# Editing a minibinder against nitrogen regulatory protein P-II

The target is nitrogen regulatory protein P-II from Parvibaculaceae.

Target sequence: MAIETTTCKRIELAIAKAHLRVFARVFETVGVTGWTALKTVGGAGTSGVWQEDQLTGAEDHIVVIAITDDKGADEVLAKISKLFERYPGIVSVSEAQVLRPERFAGKP

Starting binder sequence: SNYPDSVTFDVEIVDGDKTVKANVTIPRGGEVDVDDKDYIIGALYMPNGNLSITFFAGDAFAMADLKADADSVEIKADDATLTVRR

This is the structural model for those sequences.
């Protein structure tokens, strides 16, 4: 017996906590409704983003995880790339096999 | 850094026949809704002292810098134009 999964895109976004609402607006605009923000305890990549120092302070960083289809990921990446000109962060996209994919937005 | 906790602007948005004027205060790195959430304006200090303004109008957004020595900046997102004035 094989477990059925659907291949989706997994977006991982590392940003300052204070900037979450600006980036969440991008997800909402694209129609990506299933995202989760995770607190961090520290790290080199996340700390490096706020150490590049747009607005200073020892601000917490978060990682936002979202699952979407190819179109949703492409649209999110395009908009986030533009936001990164002002709001620094790191985004990566990977493929993921997802159980029960009907629970995520952006699927045809 | 000695950047303020918030910034206050006079804003004008022209979107077709609609004109919205408001005085807004935006938390540092945050955003404010204008005209019952039809528009969103964000502000972020840059290391060079300029203030990066982000303007959301519907599904579109745009960004521009308000230079430290400038009084205003104009930003167009799709058919809407924002003027920010300090």
């Amino acid at each position: 017996m094989a477990i059925e999964t659907t291949t989706c895109k997994r977006i991982e976004l590392a940003i300052a906590k204070a900037h979450l609402r600006v980036f969440a607006r991008v997800f909402e605009t694209v129609g990506v409704t299933g995202w989760t923000a995770l607190k961090t305890v520290g790290g080199a990549g996340t700390s490096g983003v706020w150490q590049e120092d747009q607005l200073t302070g020892a601000e917490d960083h978060i990682v936002v995880i979202a699952i979407t289809d190819d179109k949703g990921a492409d649209e999110v990446l395009a908009k986030i790339s533009k936001l990164f000109e002002r709001y620094p962060g790191i985004v990566s996209v990977s493929e993921a096999q997802v159980l029960r994919p009907e629970r995520f937005a952006g699927k045809p | 850094s000695n950047y303020p906790d918030s910034v206050t602007f006079d804003v004008e948005i022209v979107d077709g026949d609609k004109t919205v004027k408001a005085n807004v205060t935006i938390p540092r790195g945050g955003e404010v809704d204008v005209d019952d959430k039809d528009y969103i304006i964000g502000a972020l200090y840059m290391p060079n002292g300029n203030l990066s303004i982000t303007f959301f109008a519907g599904d579109a957004f745009a960004m521009a810098d308000l230079k430290a020595d400038a009084d205003s900046v104009e930003i167009k997102a799709d058919d809407a134009t924002l003027t920010v004035r300090r």

Every structure and every effect on binding described here is predicted by computation, not measured.

## The binder's strands and the target's arginines

The starting binder is the first template, the design on which edits are made. What does F56→S do, given that binder F56 on strand 5 rests against target R25? It is expected to reduce affinity, and no reliable bound pose emerges. Serine probably gives up the ring's packing and offers little in return.

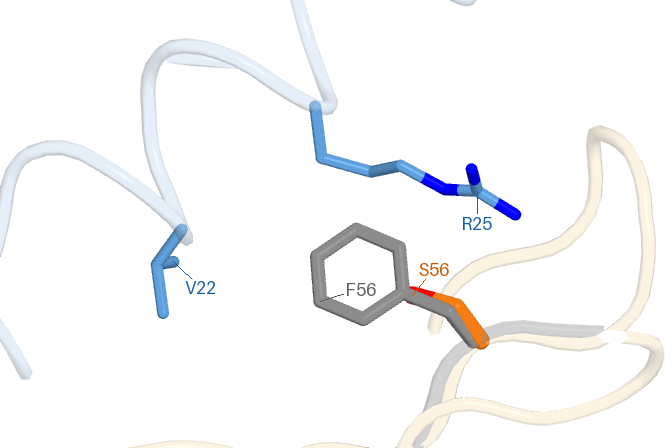
F56→S overlaid on the template's pose near target V22 and R25, with the old side chain gray, the new one orange and target residues blue. Dashes in these pictures mark polar contacts in a single prediction; the text goes by what most predictions agree on, which may be fewer bonds.

Binder S52, on the same strand, only grazes target R86. How does S52→Q fare? Predicted affinity falls, and the binder's placement becomes uncertain. Room for a longer side chain may be limited here.

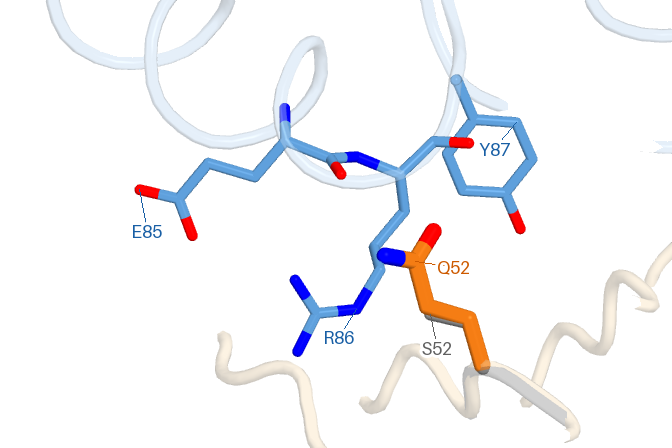
S52→Q overlaid on the template's pose, with target E85, R86 and Y87.

What about D65→K on strand 6, where the aspartate forms a salt bridge with target R86? This edit is expected to reduce affinity. The complex cannot be modelled with confidence, but replacing an attraction with two neighboring positive charges is a likely cause.

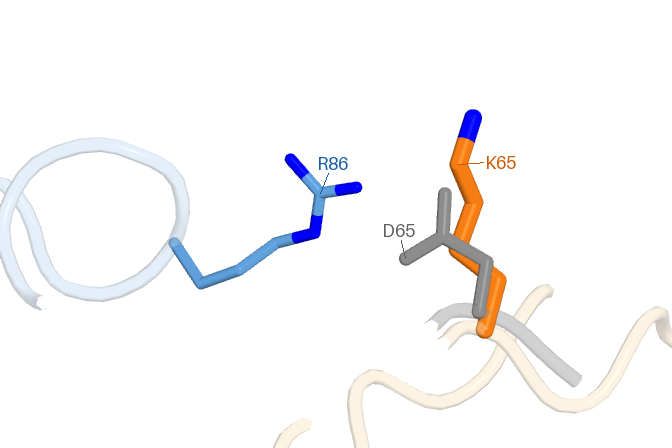
D65→K beside target R86.

Binder G29 brushes target A18, while the loop residue D59 lies against target T29 and shares a backbone hydrogen bond with K79. What follows from G29→D with D59→L? Reduced affinity is expected, with no dependable pose. Losing either glycine's flexibility or a polar loop residue could be responsible.

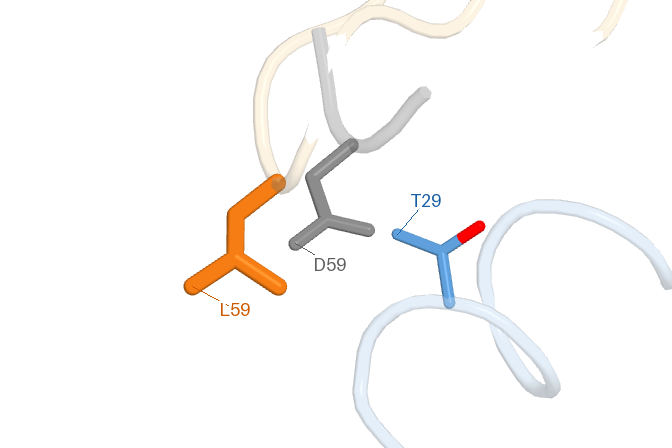
D59→L beside target T29.

On strand 3, binder E31 pairs with the charge of target R21. What happens with E31→K? The design is predicted to bind more weakly, and its pose is unresolved. Lysine probably repels the arginine that glutamate attracts.

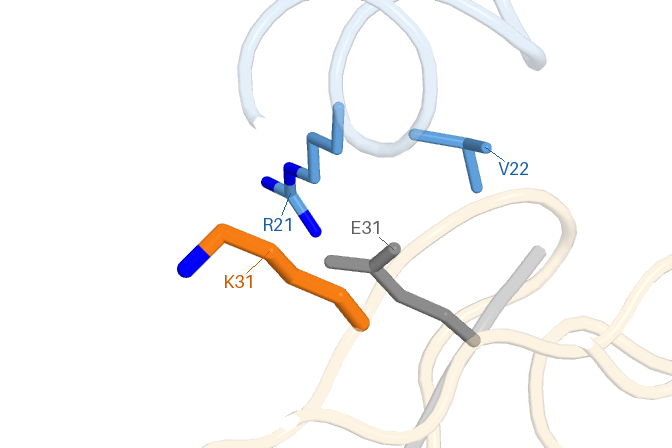
E31→K with target R21 and V22.

## The nonpolar face of the sheet

Binder L44 on strand 4 touches target H19 and Y87, and binder F56 meets target R25. How do L44→Y and F56→L act together? The pair is expected to reduce affinity and yields no trustworthy pose. Tyrosine may crowd its site, or leucine may cover R25 less well; this design cannot tell them apart.

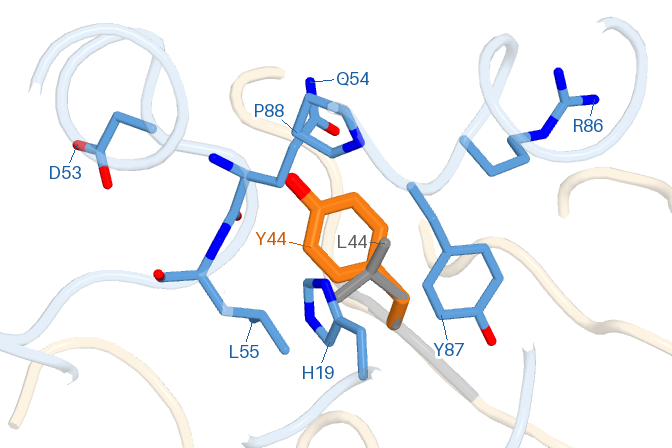
L44→Y overlaid on the template's pose, with target H19, D53, Q54, L55, R86, Y87 and P88.

What if F56→Q alone replaces the ring lying on target R25? Expected affinity drops, and the bound arrangement is unclear. Like serine, neutral glutamine seems unable to make up for the lost packing.

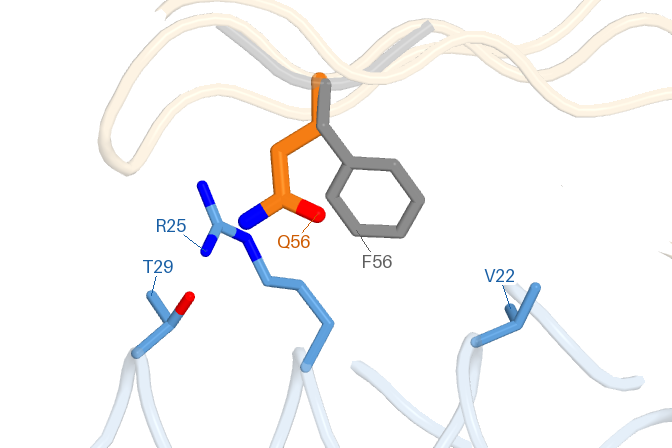
F56→Q overlaid on the template's pose, with target V22, R25 and T29.

Binder M63 on strand 6 nestles among target K82, L83 and R86, whereas binder S1 has no lasting contact. What comes of S1→Q with M63→D? These edits are expected to reduce affinity, leaving no convincing pose. A short, charged group in methionine's packing site is the likelier cause, though it is not tested alone.

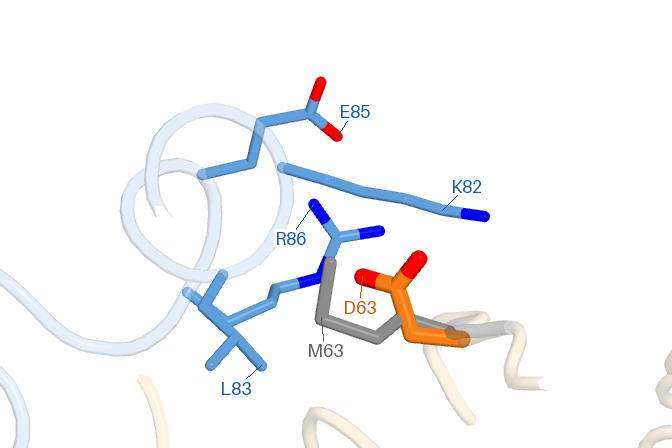
M63→D overlaid on the template's pose, with target K82, L83, E85 and R86.

Suppose M63→E changes that same site while I40→P replaces a strand 4 residue touching target R25. Which way does affinity move? It is predicted to fall, and the binder cannot be placed reliably. Proline lacks the backbone NH used in strand pairing, and glutamate adds charge to a packing site, so either could be at fault.

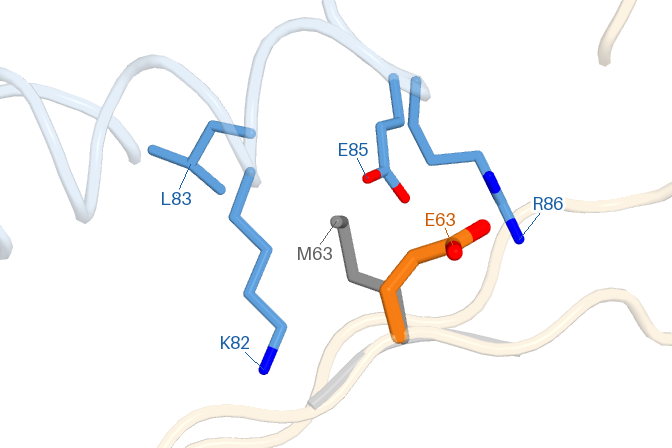
M63→E overlaid on the template's pose, with target K82, L83, E85 and R86.

## Around target R21 and K82

With the starting binder still the template, what does I40→L do in place of the isoleucine against target R25? It is expected to enhance affinity greatly, and this design becomes the template. L40 reaches both R21 and R25 of the target. Binder D33 also gains a salt bridge to target R21, and binder F56 a contact with target V26. Leucine branches farther from the backbone than isoleucine, which may let the sheet settle more snugly on the helix.

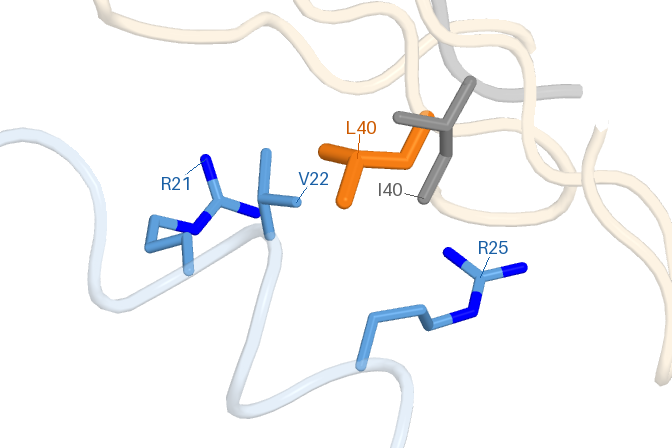
I40→L with target R21, V22 and R25.

Binder E31 now leans on target R21 as well as pairing with its charge, while binder A60 on strand 6 has no steady partner. What is the effect of E31→A with A60→D? A large gain in affinity is expected, and both edits join L40 in the template. A31 still touches R21, and D60 forms a salt bridge with target K82. The bridge at position 31 may be dispensable because binder D33 also pairs with R21, but neither edit can be credited alone.

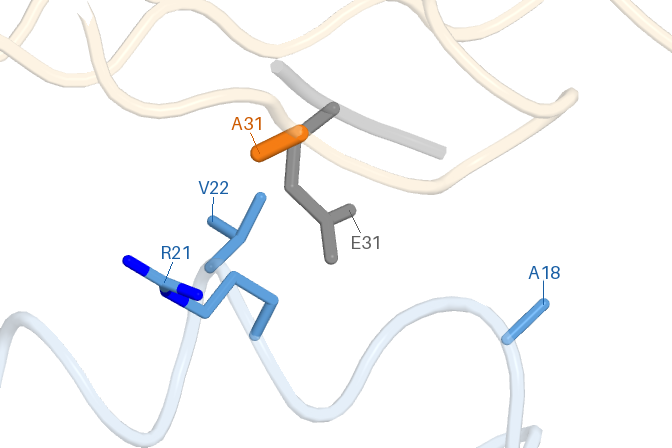
E31→A with target A18, R21 and V22.

## Along the two target helices

In this template, binder S52 contacts target R86, and binder F56 spans target V22, R25 and V26. How does S52→Y with F56→I compare? It is expected to reduce affinity. Y52 stays against R86, but I56 reaches only V22 and R25. Contacts around target R21 and R25 rearrange, and binder L44 parts from R86. Either added bulk at 52 or shorter reach at 56 might unsettle the fit.

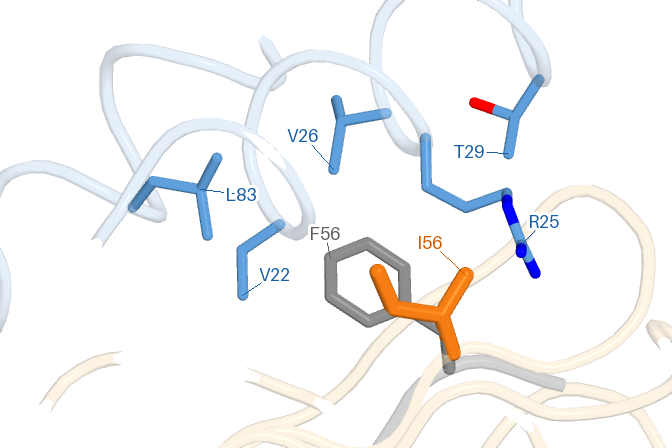
F56→I with target V22, R25, V26, T29 and L83.

Binder A31 touches target R21, and binder D65 is paired with target R86. What do A31→W and D65→Q bring? Predicted affinity drops sharply. W31 keeps the R21 contact, but Q65 hardly meets R86. Binder L44 also loses target H19, and binder D60 its bridge to target K82. Removing the charge at 65 is a plausible cause, consistent with D65→K, although tryptophan's bulk may contribute.

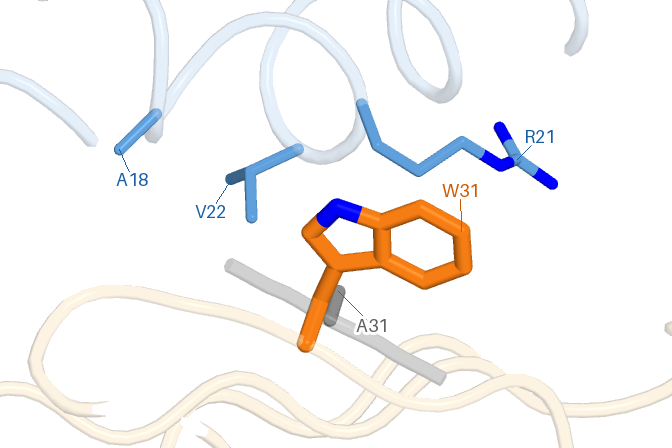
A31→W with target A18, R21 and V22.

What happens when L44→N replaces the leucine lying among target H19, R86 and Y87? Affinity is expected to stay about the same, and the template keeps L44. N44 hydrogen-bonds to the backbone of R86 and still touches Y87. Binder G29 gains a backbone hydrogen bond with H19 and binder T54 settles against Y87, while the bridge from binder D60 to target K82 disappears. The gains and losses may cancel.

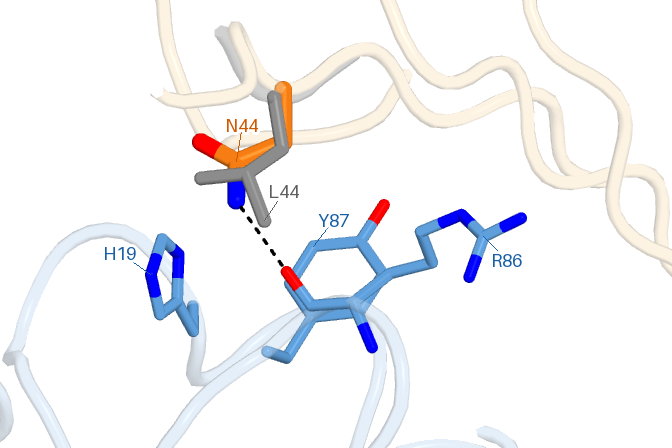
L44→N with target H19, R86 and Y87.

Binder L40 lies against target R21 and R25. How does L40→Y change matters? A reduction in affinity is expected. Y40 touches both arginines and adds a hydrogen bond to R21, yet binder A31 loses contact with R21, and binder D38 and T54 lose their hydrogen bonds to target R25 and Y87. The larger ring probably shifts the sheet enough to cost more than it adds.

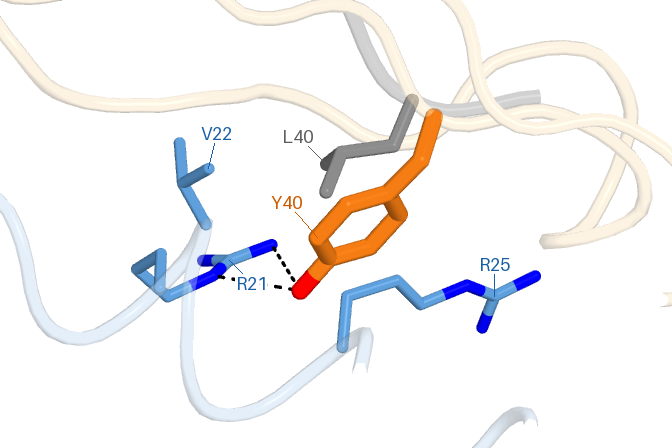
L40→Y with target R21, V22 and R25.

What results from combining A31→L, next to target R21, with M63→D, where methionine meets target K82, L83 and R86? The design is expected to reduce affinity greatly. L31 adds a contact with target V22, while D63 forms a salt bridge with R86 but leaves K82 and L83. Binder G58 gains a backbone hydrogen bond, but binder L44, F56 and D60 lose target H19, V26 and K82, respectively. The new bridge may be a poor substitute for methionine's packing, though L31 could share the blame.

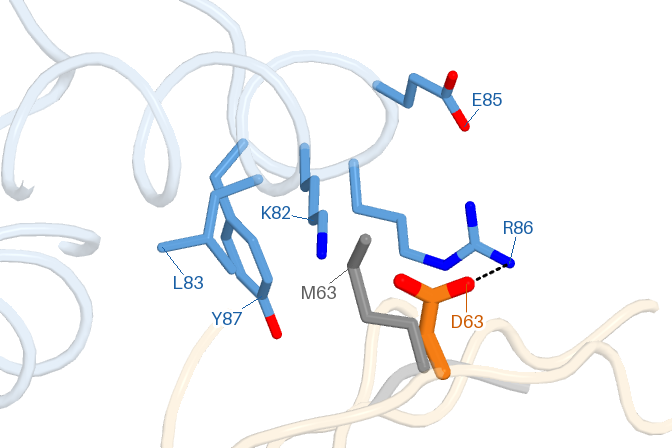
M63→D with target K82, L83, E85, R86 and Y87.

And F56→D, which replaces the ring across target V22, R25 and V26? Little change in affinity is predicted, so F56 stays. D56 leaves the valines but rests on R25 and forms a salt bridge with it. Binder K37 gains a backbone hydrogen bond with R25 and binder D60 a bridge to target K79, while binder D59 loses target T29. Charge pairing plausibly repays the lost packing as serine and glutamine cannot, although those edits are made on a different template.

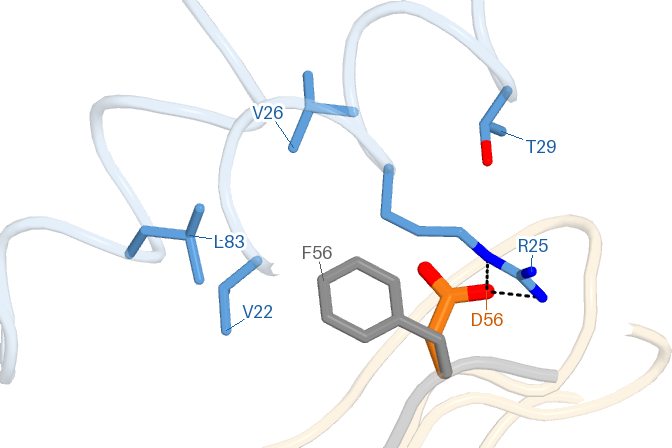
F56→D with target V22, R25, V26, T29 and L83.

Binder T54 on strand 5 hydrogen-bonds to target Y87. What does T54→I do? It is expected to leave affinity essentially unchanged, and the template retains T54. I54 sits against target V22 and Y87, and binder M63 trades target L83 for Y87. Nonpolar contact appears to be a fair exchange for the hydrogen bond.

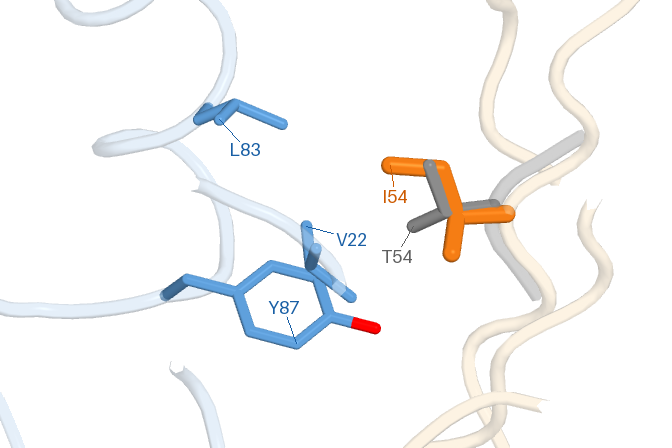
T54→I with target V22, L83 and Y87.

## The whole interface

The best design overall carries I40→L, E31→A and A60→D, and is expected to bind far more strongly than the starting binder.

Final binder sequence: SNYPDSVTFDVEIVDGDKTVKANVTIPRGGAVDVDDKDYLIGALYMPNGNLSITFFAGDDFAMADLKADADSVEIKADDATLTVRR

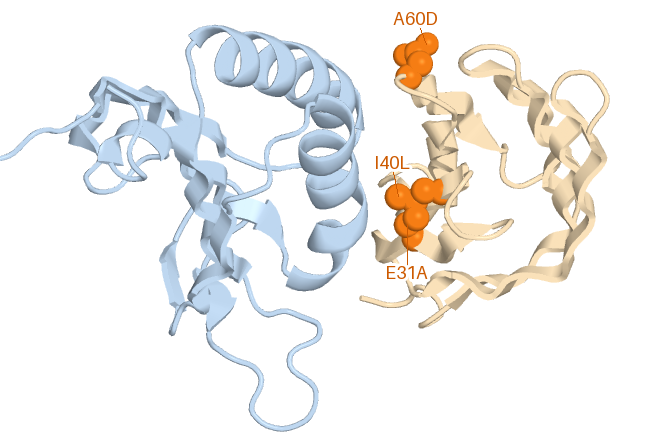
The final complex, with the target pale blue, the binder pale orange and the side chains that differ from the start as orange spheres.

The predictions favor a sheet that lays nonpolar side chains on the target's two helices and meets their positive charges with acids. Binder L40 and F56 cover the helix bearing target R21 and R25, while binder F61 and M63 cover the one bearing target K82 and L83. Aspartates at binder positions 33, 60 and 65 pair with target R21, K82 and R86, respectively.

At binder position 40, leucine is favored over isoleucine and tyrosine. Small residues appear to suit 31 and 52, and methionine 63, though much of that evidence comes from paired edits. N44, I54 and D56 are each tolerated, apparently because they supply replacement contacts. The predictions argue against lysine facing the target's arginines at 31 or 65, neutral polar residues at 56 and, less certainly, acids at 63 or proline at 40.